# Mutating a minibinder against a Streptomyces universal stress protein

The target is a universal stress protein from Streptomyces.

Target sequence: MAEEDRPTARIVVGVDGSESSRKALRWALAQARRQNATVEAVTGWTFPATSSWIPVPASDLEAAARQALAESVEREGHTAPEVPLDTHIVQGHPARVLVDTANGADLLVVGCRGLGAFTGALLGSVSRYCVEHATCPVLVVRDDEGPDAGQQAAASA

Starting binder: DEEILKISGKTKDGDIVNIKIKIKKRKDGSILSVTLYYENFLIEIFSKPENEKIVEKFLDSLFEKNGILNFKIKLQ

Structure prediction before any mutation:
């Protein structure tokens, strides 16, 4: 009998409400289904750099992060409803939150860009930080299909 | 520096599959990242030198779980 309730791996995915991060969540869920893993969808939030100039209550920031995470999970979670999926909202710089949460995980999944990504950069600052500091492998889901997409599509069809 | 590794295998249904893997290396020759197109995703997996075997096992399991038989990937 298959081990239906015994996940073999833990995958952490960073979610910030961007299309790039939802794509990363979709990939993480598909991979967890393949290897009977759990997924932890994590959103870090912190005060904006202008918070001393324009005060924003922490409860408003946390609620916005929770809503964005819930919307992403609603959009992507139906593709793998059998996968154990936990959500986490954590106060802190998103990059540090992701690295800390991924400590001891089998894989950290991130999008290539987040909200407010710099023009011309291949990886956003959060993704670069994760690549540099995570203790487990980091998988970046890229936006581009690339010139070999036809070969991959044929193989997977 | 970039290298292209082409891997051929068969699915459980007997279909021949060709997979193209792009490998980026650091100046010291260690693997920086591995990029591939897989199931309509472009993914890039970054590893530190101490994690290269973990990445190899991940790639092997990825193909095996999708029915691509008996691939063994070595990133040396």
């Amino acid at each position: 009998m298959a081990e239906e309730d015994r996940p073999t791996a833990r995958i952490v995915v960073g979610v910030d409400g961007s299309e790039s991060s939802r794509k990363a969540l979709r990939w993480a869920l598909a991979q967890a289904r393949r290897q009977n893993a759990t997924v932890e969808a994590v959103t870090g939030w912190t005060f904006p750099a202008t918070s001393s100039w324009i005060p924003v209550p922490a409860s408003d920031l946390e609620a916005a992060a929770r809503q964005a995470l819930a919307e992403s999970v609603e959009r992507e979670g139906h593709t793998a409803p059998e996968v154990p999926l936990d959500t986490h909202i954590v106060q802190g710089h998103p990059a540090r939150v992701l690295v800390d949460t991924a400590n001891g995980a089998d894989l950290l999944v991130v999008g290539c860009r987040g909200l407010g990504a710099f023009t011309g950069a291949l990886l956003g600052s959060v993704s670069r930080y994760c690549v540099e500091h995570a203790t487990c492998p980091v998988l970046v889901v890229r936006d581009d299909e690339g010139p070999d997409a036809g070969q991959q599509a044929a193989a997977s069809a | 520096d970039e290298e292209i590794l082409k891997i051929s295998g068969k699915t459980k249904d007997g279909d021949i599959v060709n997979i193209k893997i792009k490998i980026k290396k650091r100046k010291d020759g260690s693997i920086l990242s591995v990029t591939l197109y897989y199931e309509n995703f472009l993914i890039e997996i970054f590893s530190k030198p101490e994690n290269e075997k973990i990445v190899e096992k991940f790639l092997d399991s990825l193909f095996e779980k999708n029915g691509i038989l008996n691939f063994k990937i070595k990133l040396q």

All structures and binding changes here are computed by a model that judges predicted interfaces; none is measured.

## 1. Positions 51, 54 and 57

The binder receives threonine in place of Asn51, lysine in place of Ile54 and arginine in place of Lys57. Loop residue Asn51 grazes target Thr135, Cys136 and Pro137; on the helix, Ile54 rests on that proline and Lys57 has no stable partner.

Predicted affinity rises, and this mutant becomes the incumbent, the design on which further mutations are made. Thr51 settles against target Cys136 and Pro137, Lys54 keeps the proline contact, and Arg57 stays free. Closer loop packing may help, but the mutations cannot be credited separately.

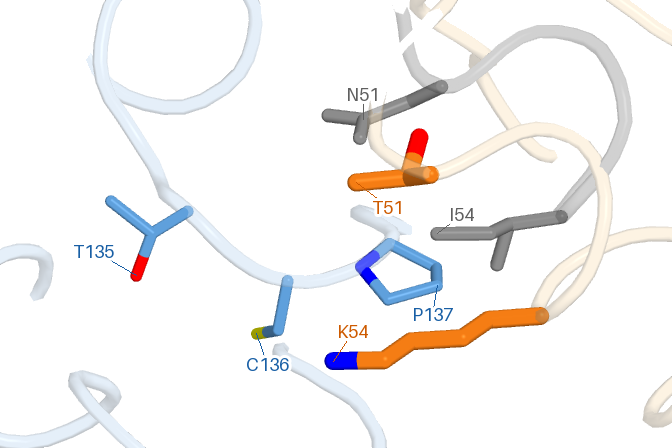
Mutations to Thr51 and Lys54 beside target Thr135, Cys136 and Pro137, with old side chains gray, new ones orange and target residues blue. Throughout, dashed lines are the polar contacts of just the one model drawn; the discussion ignores those that don't recur across predictions.

## 2. Position 51

Isoleucine goes in place of Thr51, which lies against target Cys136 and Pro137. The mutant ranks about the same, so the incumbent stays. Ile51 keeps both contacts, suggesting that the branched shape these residues share matters more than threonine's hydroxyl.

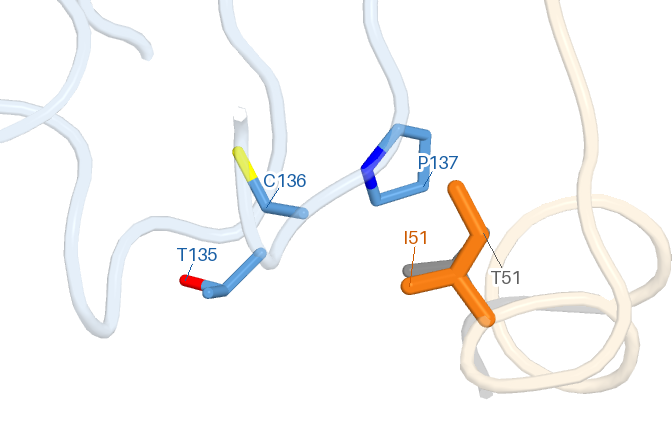
Isoleucine in place of Thr51, with target Thr135, Cys136 and Pro137.

## 3. Position 38

This mutant has phenylalanine in place of Tyr38, a strand residue that brushes target Arg34. The predicted effect is negative. Phe38 finds no lasting contact and the binder shifts: Glu39 loses its salt bridge to target Arg34, and Phe41 leaves target Lys23 and Arg26. The missing hydroxyl may help position this region.

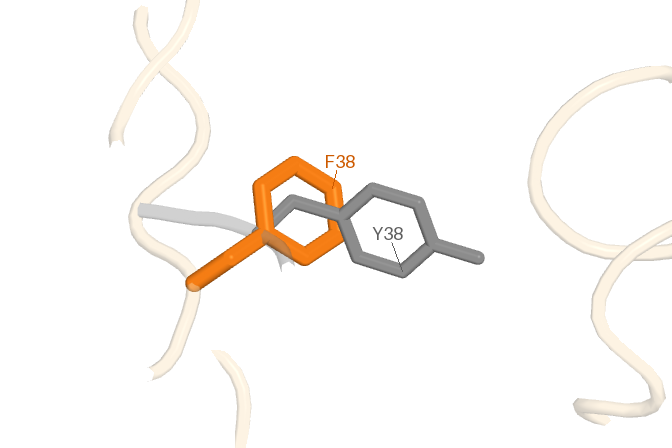
Phenylalanine in place of Tyr38, with the old binder overlaid on the new pose.

## 4. Position 48

Tyrosine stands in place of Lys48, a loop residue that hydrogen-bonds to the target backbone at Val131, Glu132 and Ala134. Predicted affinity falls. Tyr48 keeps the bonds except that to Ala134. Lysine's flexible, positive tip probably better suits the carbonyls exposed where this target helix ends.

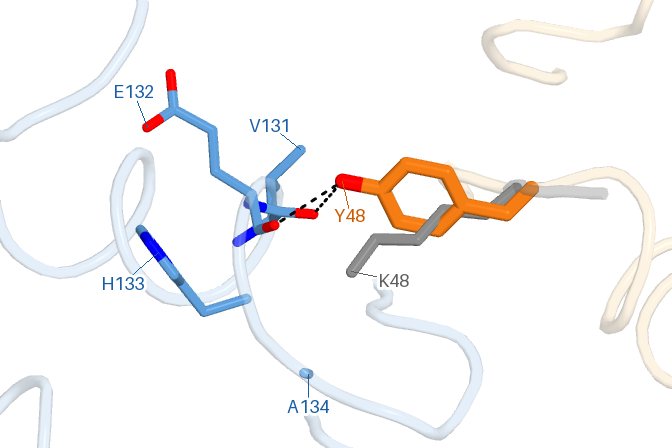
Tyrosine in place of Lys48, with target Val131 through Ala134.

## 5. Positions 37, 41 and 44

The mutations are glutamine in place of Tyr37 and valine in place of both Phe41 and Glu44. Tyr37 touches target Ala153; Phe41 covers target Lys23, Arg26 and Trp27; Glu44 bonds to the backbone of target Val140 and forms a salt bridge with Arg142.

The mutant ranks worse. In a shifted pose, Gln37 is unengaged and Val41 only skims target Val141 and Arg142. Val44 keeps the backbone bond and meets target Phe118, but cannot form the salt bridge. Lost aromatic packing and charge pairing are both plausible causes.

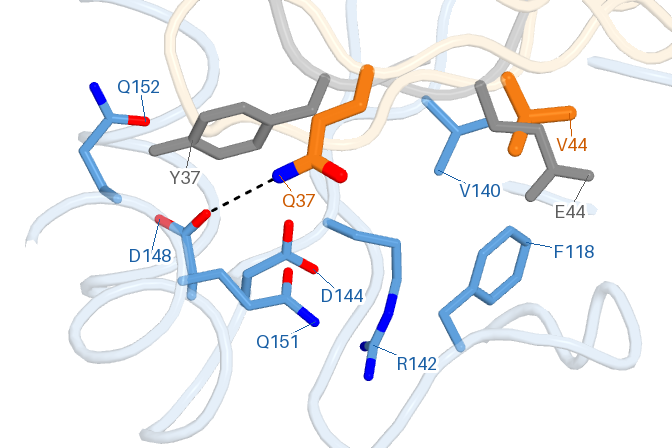
Mutations to Val44 and Gln37, with target residues including Phe118, Val140 and Arg142.

## 6. Position 54

Next comes tyrosine in place of Lys54, which leans on target Pro137. By the model, this mutant is less likely to bind. Tyr54 touches the same proline, so the contacts leave the decline unexplained.

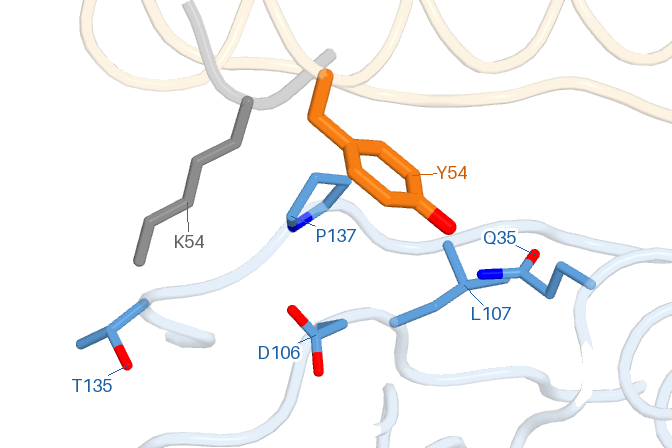
Tyrosine in place of Lys54, near target Asp106, Leu107 and Pro137.

## 7. Position 51

Serine goes in place of Thr51, the neighbor of target Cys136 and Pro137. Predicted affinity falls. Ser51 holds only the proline, and the binder moves, bringing its Tyr38 and Leu62 against target Arg34. Since isoleucine is tolerated here, serine probably lacks the necessary bulk.

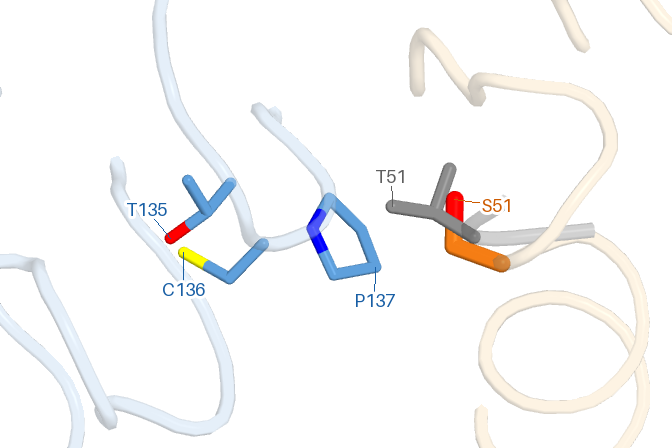
Serine in place of Thr51, with target Thr135, Cys136 and Pro137.

## 8. Position 65

The helix takes asparagine in place of Lys65, which has only glancing contact with target Arg34. The predicted effect is positive, making this the new incumbent. Asn65 touches that arginine just as lightly, but binder Tyr38 gains a hydrogen bond to target Trp27. Removing a positive charge near Arg34 may ease repulsion and let this edge settle.

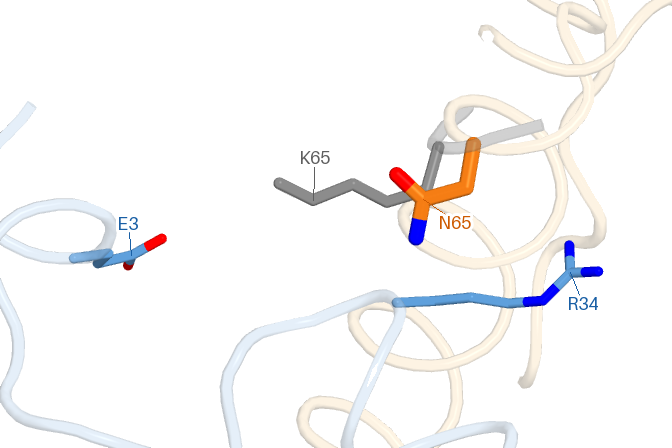
Asparagine in place of Lys65, with target Glu3 and Arg34.

## 9. Positions 35, 37 and 43

This mutant combines aspartate in place of Thr35, histidine in place of Tyr37 and leucine in place of Ile43. In the incumbent, only Ile43 of these steadily engages the target, at Trp27, Leu139 and Val141.

It ranks far worse. Leu43 keeps those partners, Asp35 has none, and His37 grazes target Asp144. Binder Tyr38 loses its hydrogen bond, and Phe41 parts from target Arg26. Leucine's different branching could disturb nearby packing, though no mutation is tested alone.

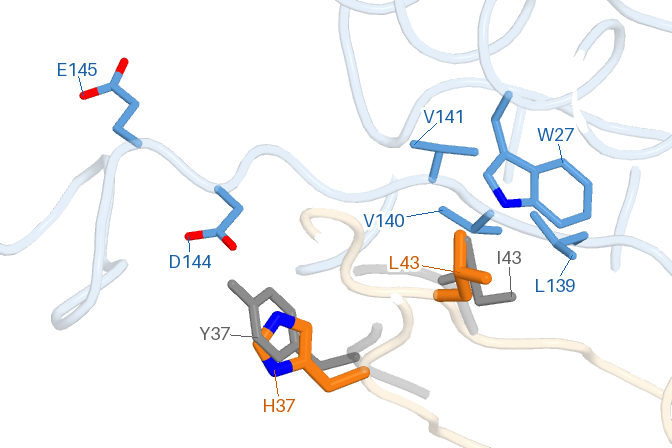
Mutations to Leu43 and His37, near target Trp27, Leu139, Val141 and Asp144.

## 10. Position 41

Leucine is put in place of Phe41, whose ring spans target Lys23, Arg26 and Trp27. Predicted affinity falls steeply. Leu41 reaches target Trp27 and Val141 but gives up Lys23 and Arg26, and binder Tyr38's bond disappears. A broad, flat ring seems better able to cover this helix face, including the carbon stems of its charged residues.

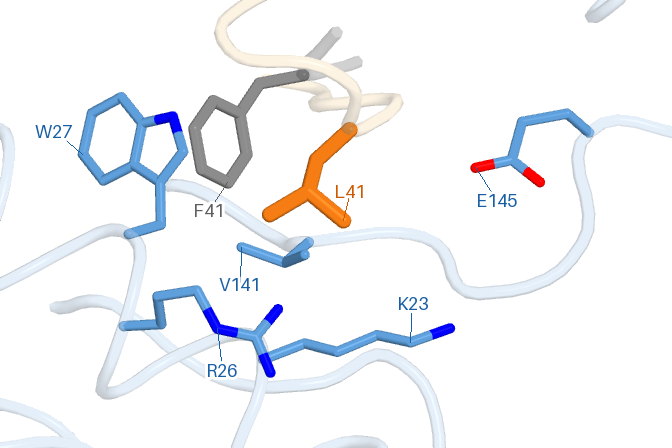
Leucine in place of Phe41, near target Lys23, Arg26, Trp27 and Val141.

## 11. Positions 41, 43 and 55

Here the binder has glutamine in place of Phe41, leucine in place of Ile43 and alanine in place of Val55. Phe41 and Ile43 share target Trp27 and its surroundings, while Val55 meets target Pro137.

The model finds binding less likely. Gln41 retains only target Trp27. Leu43 and Ala55 keep their partners, but binder Ile45 leaves target Leu139. Losing the ring again probably contributes, although the other mutations blur the comparison.

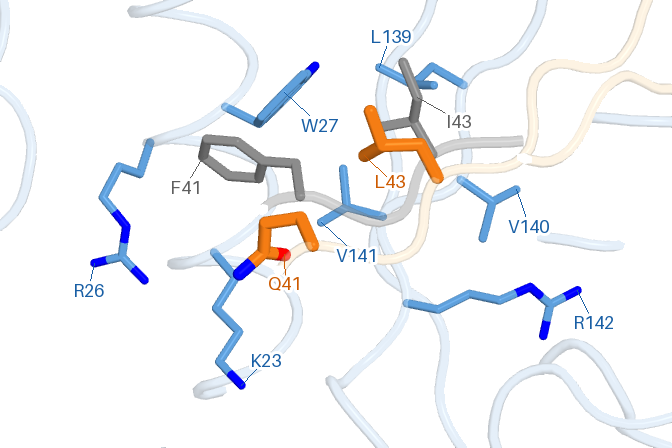
Mutations to Leu43 and Gln41, near target Lys23, Arg26, Trp27 and Leu139.

## 12. Positions 42, 43 and 66

The mutations are aspartate in place of Leu42, threonine in place of Ile43 and histidine in place of Asn66. Leu42 lies along target Arg142 and bonds to its backbone, Ile43 covers target Trp27, Leu139 and Val141, and Asn66 brushes target Arg34.

The predicted effect is negative. Those contacts survive, yet binder Tyr38, Phe41 and Lys48 lose target Trp27, Arg26 and Val131, respectively. More polar strand residues may suit this largely hydrophobic surface poorly.

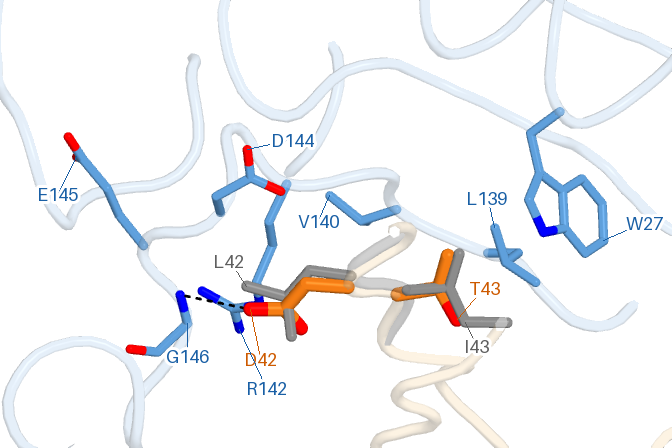
Mutations to Asp42 and Thr43, near target Trp27, Leu139, Arg142 and Asp144.

## 13. Positions 42, 48 and 73

This mutant carries tyrosine in place of Leu42, threonine in place of Lys48 and lysine in place of Ile73. Leu42 pairs with target Arg142, Lys48 bonds to the target's helix end, and Ile73 has no steady contact.

It ranks worse. Tyr42 keeps target Arg142 and adds Gly146, while neither Thr48 nor Lys73 engages. Threonine is probably too short to replace lysine's hydrogen bonds, though its share of the decline is unknown.

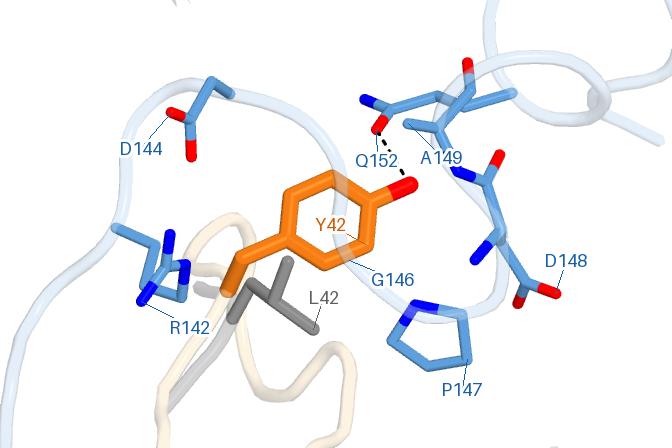
Tyrosine in place of Leu42, near target Arg142, Asp144 and Gly146.

## 14. Position 42

Tyrosine in place of Leu42, the partner of target Arg142, now appears alone. Predicted affinity falls sharply. Tyr42 keeps that pairing and adds target Glu145, and binder Phe46 gains target Leu123, but binder Tyr38 loses its bond. The larger ring may alter how the strand sits; extra contacts need not mean a better fit.

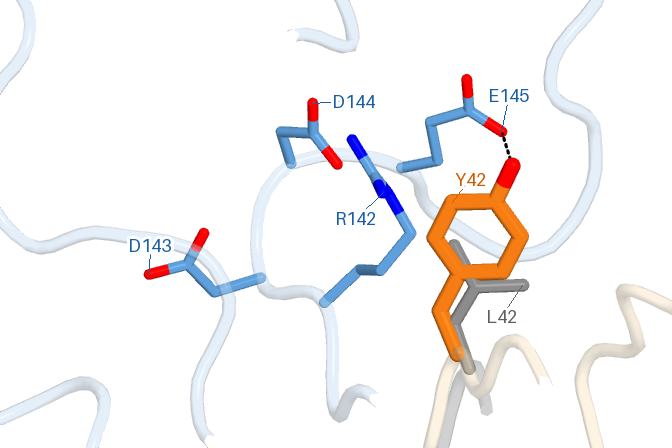
Tyrosine in place of Leu42, with target Arg142 through Glu145.

## 15. Positions 42, 52 and 56

Tyrosine in place of Leu42 is joined by tyrosine in place of Glu52 and leucine in place of Glu56. Leu42 contacts target Arg142; neither helix glutamate holds the target.

The predicted effect is strongly negative. Tyr42 touches target Arg142 and Gly146, and the new helix residues remain unengaged. Binder Thr51 loses target Cys136 and Pro137. Given its effect alone, Tyr42 could account for the decline.

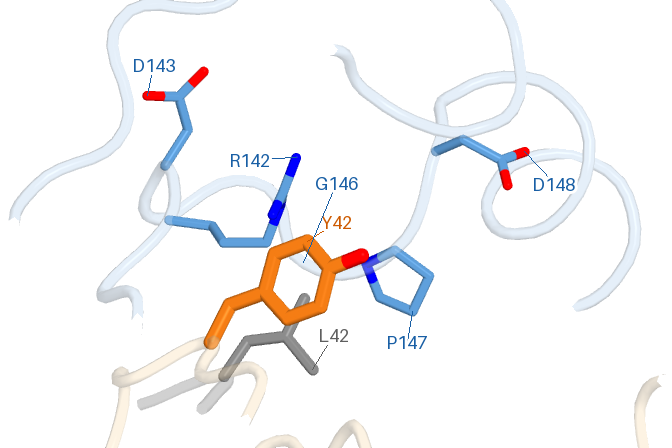
Tyrosine in place of Leu42, near target Arg142, Gly146 and Pro147.

## 16. Positions 41, 42 and 46

The strand takes methionine in place of Phe41, glutamine in place of Leu42 and tryptophan in place of Phe46. Phe41 covers target Lys23, Arg26 and Trp27; Leu42 meets target Arg142; Phe46 rests on target Val131 and Val140 and bonds to the Val138 backbone.

The mutant ranks far worse. Backbone bonds persist and Gln42 keeps its partner, but Met41 packs only against target Trp27, Trp46 loses target Val140, and binder Glu39's salt bridge breaks. Poorer fit at either phenylalanine site may contribute.

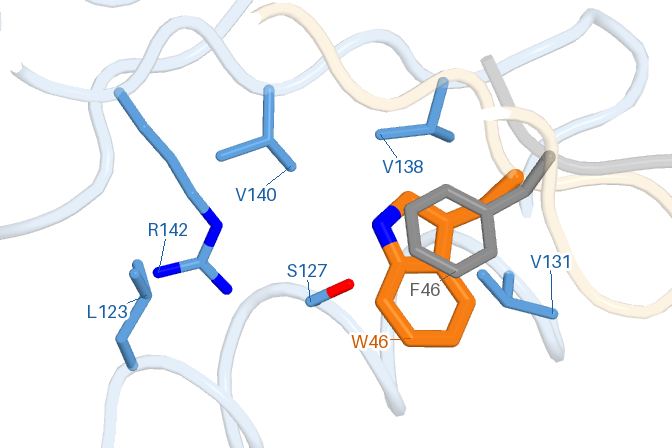
Tryptophan in place of Phe46, near target Leu123, Val131, Val138 and Val140.

## What the target wants

The best design is mutant 8, carrying Thr51, Lys54, Arg57 and Asn65. It ranks far better than the start, and its interface is confidently predicted.

Final binder: DEEILKISGKTKDGDIVNIKIKIKKRKDGSILSVTLYYENFLIEIFSKPETEKKVERFLDSLFENNGILNFKIKLQ

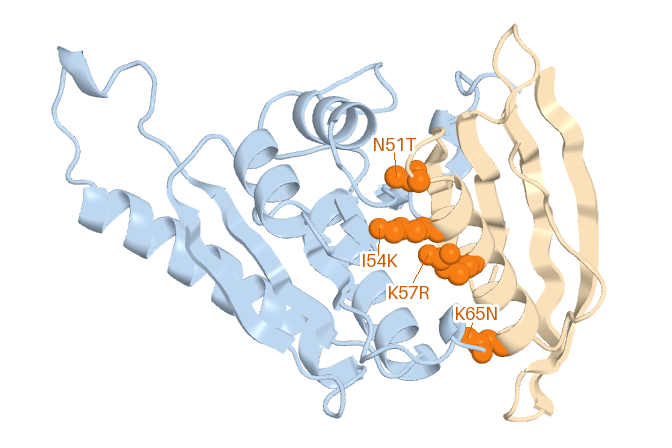
The final complex, with target pale blue, binder pale orange and mutated side chains as orange spheres.

The predictions favor a binder strand whose residues 42, 44 and 46 pair with the target backbone at Arg142, Val140 and Val138. Along it, they favor phenylalanine at 41 and leucine at 42. Hydrophobic Ile43 and Phe46 and acidic Glu44 also look worth keeping, though they change only in combinations. Binder Ile45 and Phe58, never mutated, add packing around target Leu139, while Glu39 pairs with target Arg34.

At the binder's edges, the model prefers tyrosine at 38, lysine at 48, a branched side chain at 51 and neutral asparagine over lysine at 65. Arg57 is of uncertain value, since it lies near the like-charged target Arg6. The predictions argue against removing the ring at 41 or the hydroxyl at 38, shrinking 51 to serine, and placing tyrosine at 42, 48 or 54.